A nanobody against the sulfur carrier subunit of molybdopterin synthase

This site asks a binder to grip a surface crowded with carboxylates. A glutamate-rich strand runs beside a helix and the loop that follows it, offering exposed backbone and a little nonpolar surface amid charged groups that are costly to strip of water. The target is the molybdopterin synthase sulfur carrier subunit from a Gammaproteobacteria bacterium.

Target sequence: MIKVRYIGMLSTNLEQDEEEVEWNEALSDVAALIDTICEGRAEVWSQSLHQKNLLISVNNSMVKANQLLSDGDEVMLLPPMSGG

Starting nanobody: QVQLQESGGGLVQAGGSLRLSCAASGSISRSEFMGWYRQAPGKEREFVATINGFGILNYADSVKGRFTISRDNAKNTVYLQMNSLKPEDTAVYYCAVMNPARPRTLEGVLYWGQGTQVTVSS

Backbone model:
């Protein structure tokens, strides 16, 4: 399993704060995981999770969307910092 | 159109386990969620757990760590393994197919099963 947590306004906009995803080799990196999560969902999912500068953590380390995933990883998705 | 057939309900003592099954007849897309709602006497029907064909799972907070949902895509069947059962889990459990845009709301349910009774005695 991969555990996914939606932090802050992501949790509010998606109306849930976490999901689990069965591990498989198609979930090769965070970008692939996000595409899988958005499949067939309401448009707010893609708008929220494909937004520019989305912040990503895997096992408490900040990473980019090309970070490789393994079974058992915990992924946190956080909204971008506004107002830079 | 989809028809849902639940099985596996019954009477069990607190701390016990049950496994529910739900077989779907008809076509279900990979993005559609199948899962379970439950309705206790005097209460509204509430979400329990869902899974879709891509393996995305959700659980209600009250069942996390005790219940496990799984899916056999070849048989269009979902299972709910219910462990460490409590009297508060007593309810009619309904299998459901859910719109992927609204997978945790009553308004998003596309098809309901007839329900199976689970009774947990203390």
């Amino acid at each position: 399993m991969i555990k996914v947590r939606y932090i802050g306004m992501l949790s509010t906009n998606l109306e849930q704060d976490e999901e689990e995803v069965e591990w498989n080799e198609a979930l090769s990196d965070v970008a692939a995981l996000i595409d899988t999560i958005c499949e067939g969902r309401a448009e707010v999912w893609s708008q929220s999770l494909h937004q520019k500068n989305l912040l990503i953590s895997v096992n408490n380390s900040m990473v980019k969307a090309n970070q490789l995933l393994s079974d058992g990883d915990e992924v946190m998705l956080l909204p971008p910092m506004s107002g830079g | 159109q989809v028809q849902l057939q639940e099985s596996g309900g019954g009477l069990v003592q607190a701390g016990g386990s049950l496994r529910l099954s739900c077989a779907a007849s008809g076509s279900i897309s990979r993005s559609e969620f199948m899962g379970w709602y439950r309705q206790a006497p005097g209460k509204e029907r509430e979400f329990v757990a869902t899974i879709n064909g891509f393996g995305i799972l959700n659980y209600a907070d009250s069942v996390k760590g005790r219940f496990t949902i799984s899916r056999d895509n070849a048989k269009n069947t979902v299972y709910l393994q219910m462990n460490s059962l409590k009297p508060e889990d007593t309810a009619v459990y309904y299998c459901a197919v859910m719109n992927p845009a609204r997978p945790r709301t009553l308004e998003g349910v596309l098809y309901w099963g007839q329900g199976t009774q689970v009774t947990v005695s203390s």

Numbering runs sequentially along each chain, without an antibody scheme. All structures, and all verdicts on whether binding rises, falls or holds, are computed rather than measured.

In the starting model, the binder's CDR2 pairs backbone to backbone with target Glu20 and Glu22, while CDR1 and CDR3 rest against the target loop from Glu39 to Ala42. Each round alters the best design so far, the parent. Swaps are always in the binder, and the residues they touch are the target's.

Round 1 changes asparagine 58 to aspartate. This CDR2 amide hydrogen bonds to Gln16 and Glu19 and lies against the latter. The swap is expected to reduce affinity sharply, and no reliable complex emerges. Aspartate probably suffers for replacing a hydrogen bond donor with a negative charge beside a glutamate.

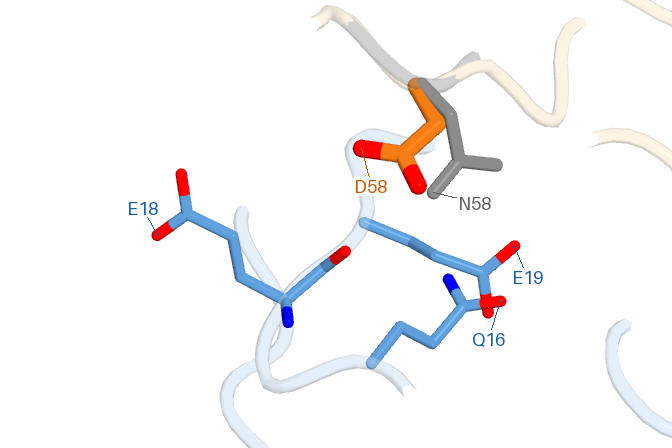
Asparagine 58 to aspartate overlaid on the parent's pose near Gln16, Glu18 and Glu19, with the old side chain gray, the new one orange and target residues blue. Only one of the repeated predictions is pictured each time, with dashes for its possible hydrogen bonds; the discussion ignores those that don't recur across predictions.

Round 2 takes the same asparagine 58 to tyrosine, again in place of the amide bonded to Gln16 and Glu19. A large loss of affinity is predicted, with no dependable pose. The ring is likely too bulky to reproduce those short polar links.

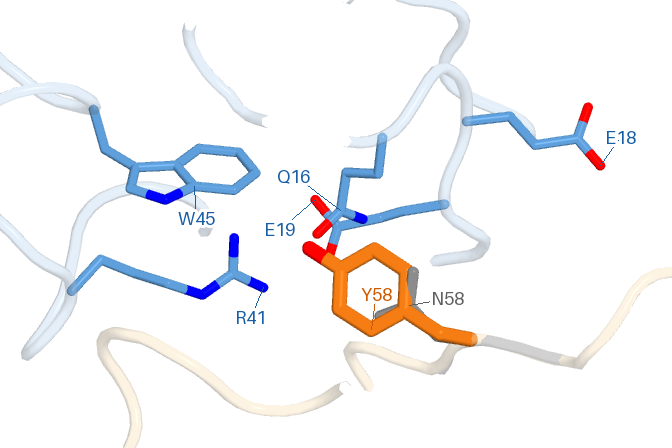
Asparagine 58 to tyrosine overlaid on the parent's pose, with Gln16, Glu19, Arg41 and Trp45.

Round 3 swaps serine 31 to valine in CDR1, where the serine only grazes Glu39 and Gly40. Expected affinity falls steeply, and the model cannot settle on a binding mode. Such light contacts do not explain so large an effect.

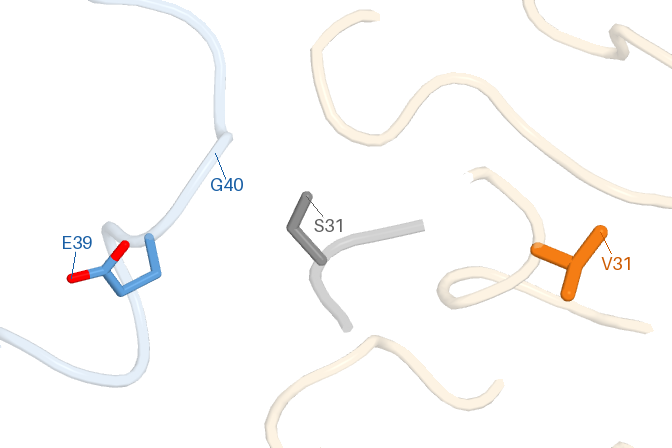
Serine 31 to valine overlaid on the parent's pose beside Glu39 and Gly40.

Round 4 changes isoleucine 56 to threonine. The isoleucine sits between the target's strand and helix, against Glu19, Val21, Thr36 and Ile37. This is expected to reduce affinity greatly, and the placement becomes uncertain. A hydroxyl is presumably a poor fit for this largely nonpolar niche.

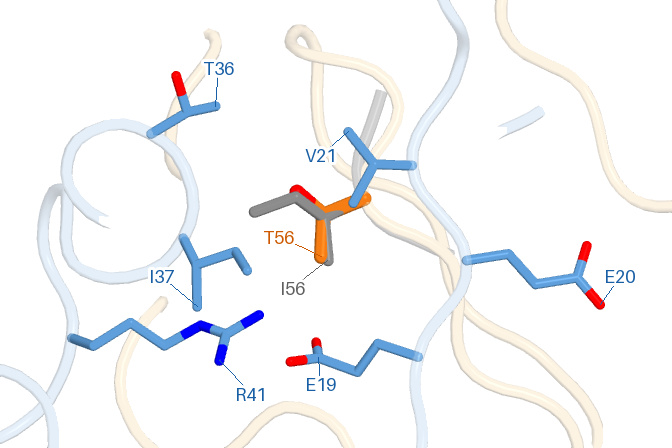
Isoleucine 56 to threonine overlaid on the parent's pose among Glu19, Val21, Thr36 and Ile37.

Round 5 swaps leucine 57 to isoleucine. The leucine touches Met1, Glu20 and Val21, and its backbone hydrogen bonds to that of Glu20. The swap is expected to enhance affinity, and the variant becomes the parent. Isoleucine keeps the backbone bond and the contacts with Met1 and Glu20, but leaves Val21. Packing does not account for the gain, though a beta-branched residue may favor the extended backbone needed for pairing.

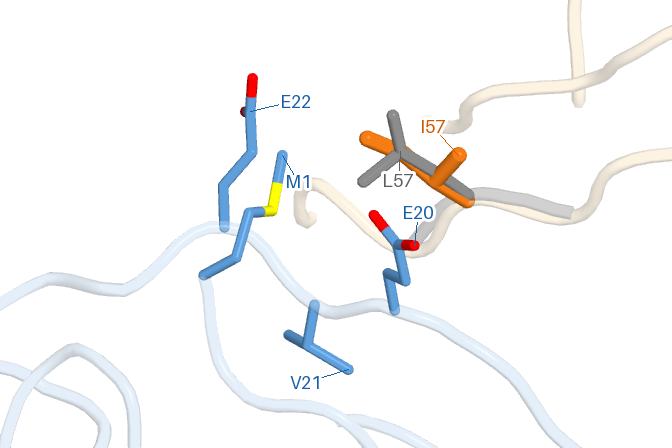
Leucine 57 to isoleucine, with Met1, Glu20, Val21 and Glu22.

Round 6 tries isoleucine 56 to threonine in this new parent, where the isoleucine meets Glu19, Val21 and Ile37. Predicted affinity again drops heavily, without a trustworthy pose. The apparent dislike of a hydroxyl here holds with either neighbor at 57.

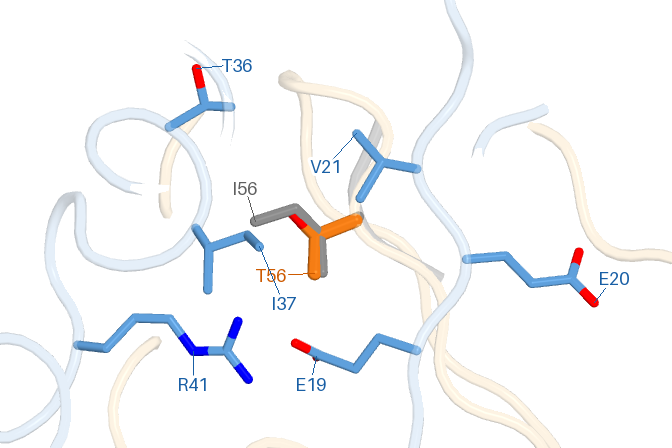
Isoleucine 56 to threonine overlaid on the parent's pose near Glu19, Val21 and Ile37.

Round 7 changes phenylalanine 54 to lysine, replacing a CDR2 ring that leans on Thr36 and Glu39. Affinity is expected to be much reduced, and no convincing complex forms. The contacts give no clear cause, but a nearby glutamate is evidently not enough to make a positive charge useful.

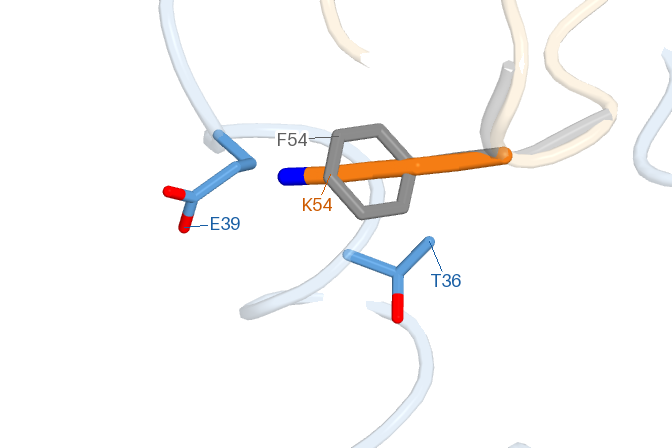
Phenylalanine 54 to lysine overlaid on the parent's pose beside Thr36 and Glu39.

Round 8 swaps alanine 101 to asparagine in CDR3, where the methyl group touches Ala42. Enhanced affinity is predicted, and this design takes over as parent. The asparagine lies against Arg41 and Ala42 and hydrogen bonds to the Ala42 backbone and to Trp45, which plausibly explains the gain. The rest of the interface shifts too. Binder Ser31 gains contact with Gly40 and Tyr59 with Glu20, while Asp61 comes close to the like charge of Glu18. Binder Phe54 leaves Thr36, Asn58 leaves Gln16, and Pro100 leaves Gly40.

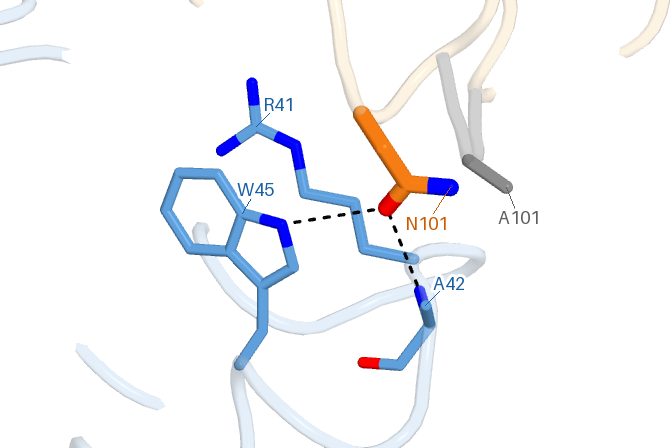
Alanine 101 to asparagine, with Arg41, Ala42 and Trp45.

Round 9 combines phenylalanine 33 to glutamine, asparagine 101 to arginine and proline 103 to leucine. The phenylalanine rests on Arg41, the asparagine bonds to Ala42 and Trp45, and the proline touches Gln16. Together they are expected to reduce affinity severely, leaving no credible pose. Several contacts are put at risk at once, so the blame cannot be assigned.

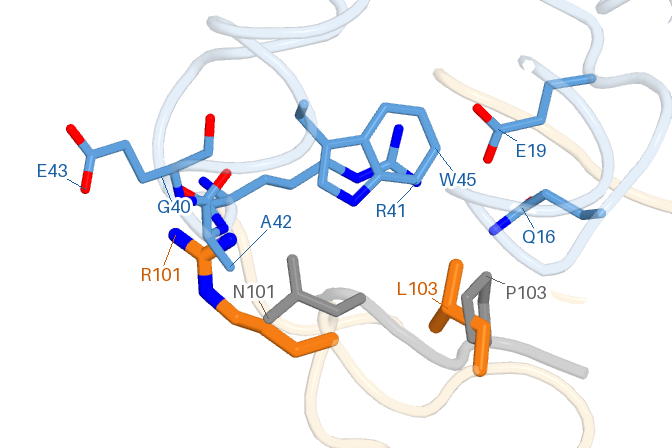
Asparagine 101 to arginine and proline 103 to leucine overlaid on the parent's pose, with Gln16, Arg41, Ala42 and Trp45.

Round 10 takes phenylalanine 54 to tyrosine, at a ring that now touches only Glu39. Predicted affinity is essentially unchanged, so the parent stays. Tyrosine lies on Glu39 in the same way, and its hydroxyl seems to add nothing.

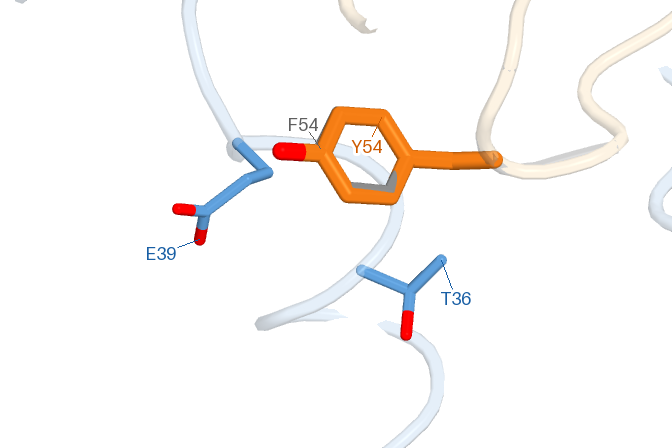
Phenylalanine 54 to tyrosine beside Thr36 and Glu39.

Round 11 brings phenylalanine 33 to methionine, glycine 55 to serine and arginine 102 to methionine. In the parent these respectively rest on Arg41, pair with the Glu22 backbone and form a salt bridge with Glu15. The set is expected to weaken binding considerably. Ser55 keeps the backbone bond and adds a hydrogen bond to Glu22, but Met33 only brushes Glu19 and Arg41, and Met102 finds no lasting partner. Binder Ile57 also loses contact with Glu22, and Arg71 its salt bridge there. The losses probably outweigh the new bond, though no swap is isolated.

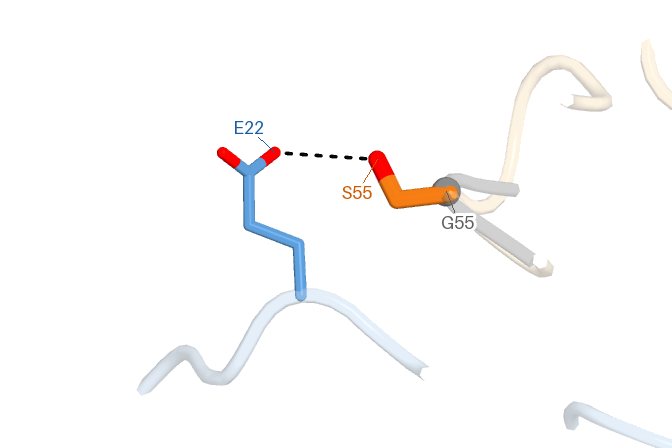
Glycine 55 to serine next to Glu22.

Round 12 changes asparagine 58 to glutamine, arginine 102 to tyrosine and proline 103 to arginine. The old residues bond to Glu19, pair with Glu15 and touch Gln16, respectively. Expected affinity is far lower. Gln58 bonds to both Gln16 and Glu19, and Arg103 takes over the Glu15 salt bridge while Tyr102 makes no stable contact. However, binder Asn101 loses its bond to Trp45 and Arg71 its bridge to Glu22. A rearranged CDR3 may be responsible, but the swaps cannot be separated.

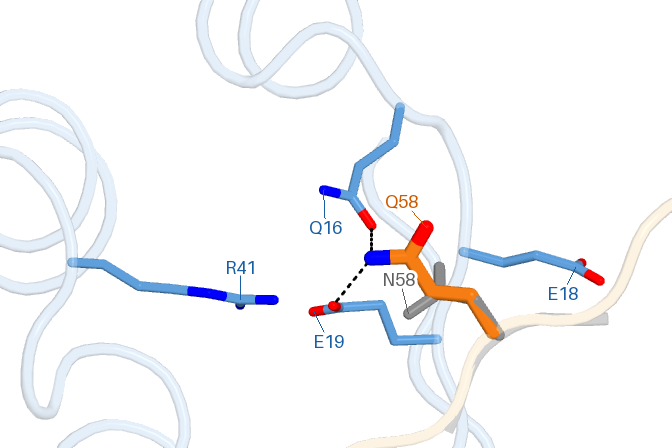
Asparagine 58 to glutamine, with Gln16, Glu18, Glu19 and Arg41.

Round 13 swaps phenylalanine 54 to serine, removing the ring from Glu39. Affinity is expected to stay about level, and the parent is retained. Serine merely skims Val21, Thr36 and Glu39. The ring thus appears dispensable in this parent, which suggests that lysine's earlier trouble came from its charge or length.

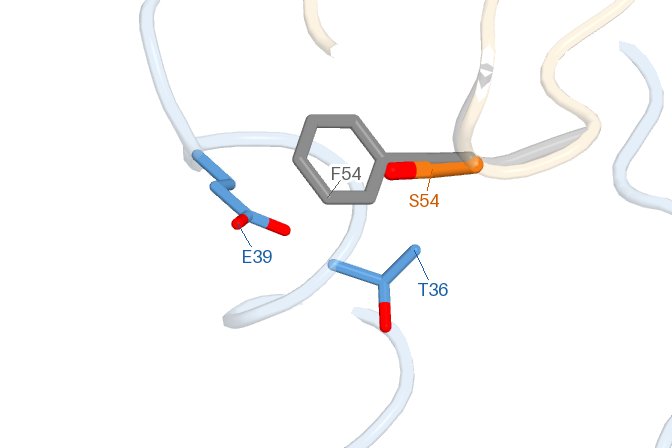
Phenylalanine 54 to serine beside Thr36 and Glu39.

Round 14 joins isoleucine 56 to valine, isoleucine 57 to leucine and asparagine 99 to aspartate. Ile56 touches Glu19 and Ile37, Ile57 lies along Met1, Glu20 and Glu22, and Asn99 in CDR3 has no persistent partner. The combination is expected to enhance affinity and becomes the parent. Val56 contacts Glu19 and Thr36, Leu57 regains Val21 while keeping its backbone bond, and Asp99 stays off the target. Binder Arg71 loses its bridge to Glu22. No single swap can be credited, and isoleucine's earlier advantage at 57 may depend on its surroundings. Valine is nearly threonine's shape, which supports polarity as threonine's problem at 56.

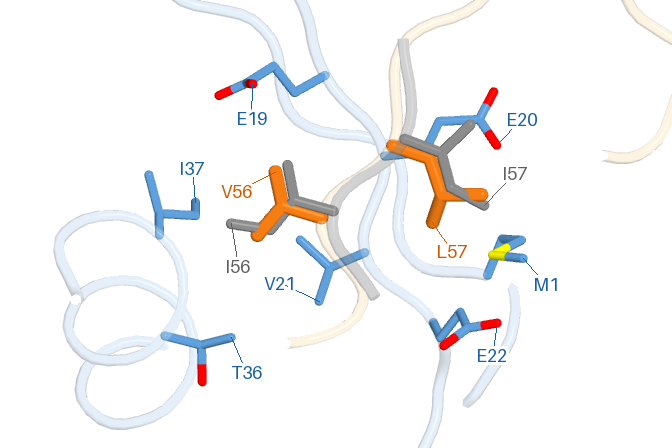
Isoleucine 56 to valine and isoleucine 57 to leucine, with Met1, Glu19 through Glu22, Thr36 and Ile37.

Round 15 changes leucine 57 to arginine, where the leucine spans Met1, Glu20, Val21 and Glu22. The prediction is a large reduction in affinity. Arginine keeps the Glu20 backbone bond and forms a salt bridge with Glu22, but it leaves Val21, and binder Gly55 loses its backbone bond to Glu22. An exposed ion pair seems poor compensation for disturbed strand pairing.

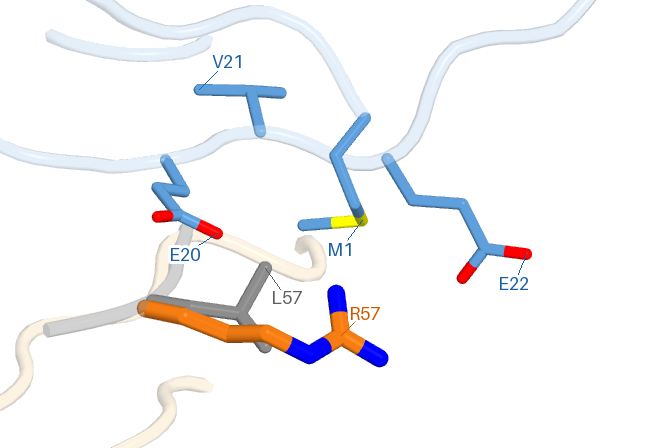
Leucine 57 to arginine, with Met1, Glu20, Val21 and Glu22.

Round 16 tests proline 103 to leucine alone, replacing the ring that sits on Gln16. This is expected to reduce affinity substantially. Leucine only grazes Arg41, while binder Pro100 loses a backbone hydrogen bond to Arg41 and Arg102 its bridge to Glu15. The proline likely holds CDR3 in the shape its neighbors need.

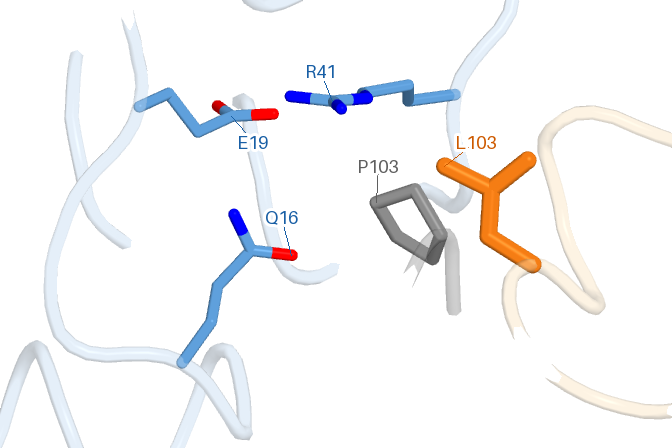
Proline 103 to leucine, with Gln16, Glu19 and Arg41.

Round 17 swaps asparagine 101 to valine, replacing the amide that lies against Arg41 and bonds to Ala42 and Trp45. Predicted affinity falls a long way, and no reliable pose is found. Valine cannot make those side-chain hydrogen bonds and, unlike the original alanine, may also crowd the loop.

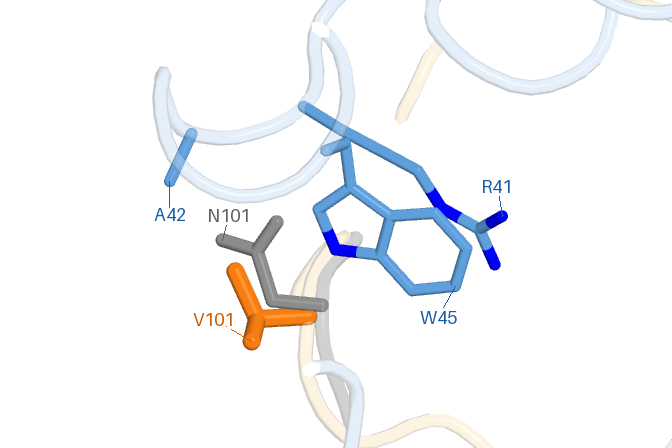
Asparagine 101 to valine overlaid on the parent's pose, with Arg41, Ala42 and Trp45.

The best design is the one from round 14. It differs from the start at Val56, Asp99 and Asn101, has a confidently modelled interface, and is expected to bind far more tightly.

Final nanobody: QVQLQESGGGLVQAGGSLRLSCAASGSISRSEFMGWYRQAPGKEREFVATINGFGVLNYADSVKGRFTISRDNAKNTVYLQMNSLKPEDTAVYYCAVMDPNRPRTLEGVLYWGQGTQVTVSS

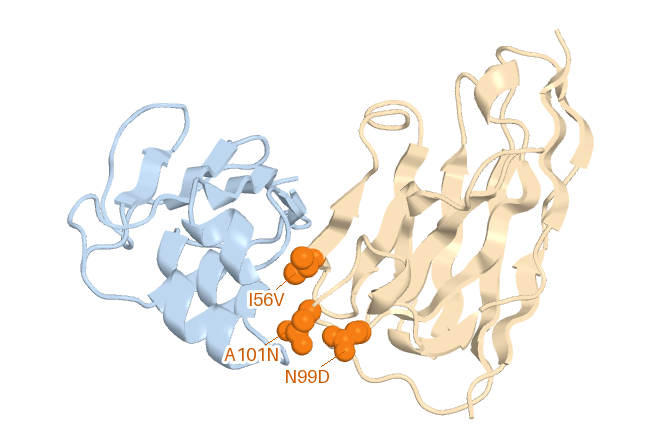
The final complex, with the target pale blue, the binder pale orange and side chains that differ from the start as orange spheres.

For this target, the predictions favor a CDR2 whose backbone pairs with Glu20 and Glu22 through binder positions 57 and 55. They favor aliphatic side chains at 56, valine or isoleucine, and at 57, leucine or isoleucine, with asparagine at 58 bonding to Glu19. In CDR3 they favor asparagine at 101, reaching the Ala42 backbone and Trp45, and proline at 103, which appears to position Arg102 against Glu15. Binder Phe33 on Arg41 and Arg102 are reasonable to keep, although they were changed only in combinations, and the framework's Lys64 keeps an untested salt bridge to Glu18. Position 54 tolerates phenylalanine, tyrosine or serine.

The predictions disfavor threonine at 56, aspartate or tyrosine at 58, valine at 31 or 101, and leucine at 103. They also disfavor lysine at 54 and arginine at 57: acidic as this surface is, preserved backbone pairing and well-placed neutral side chains are expected to serve better than positive charge added at those positions.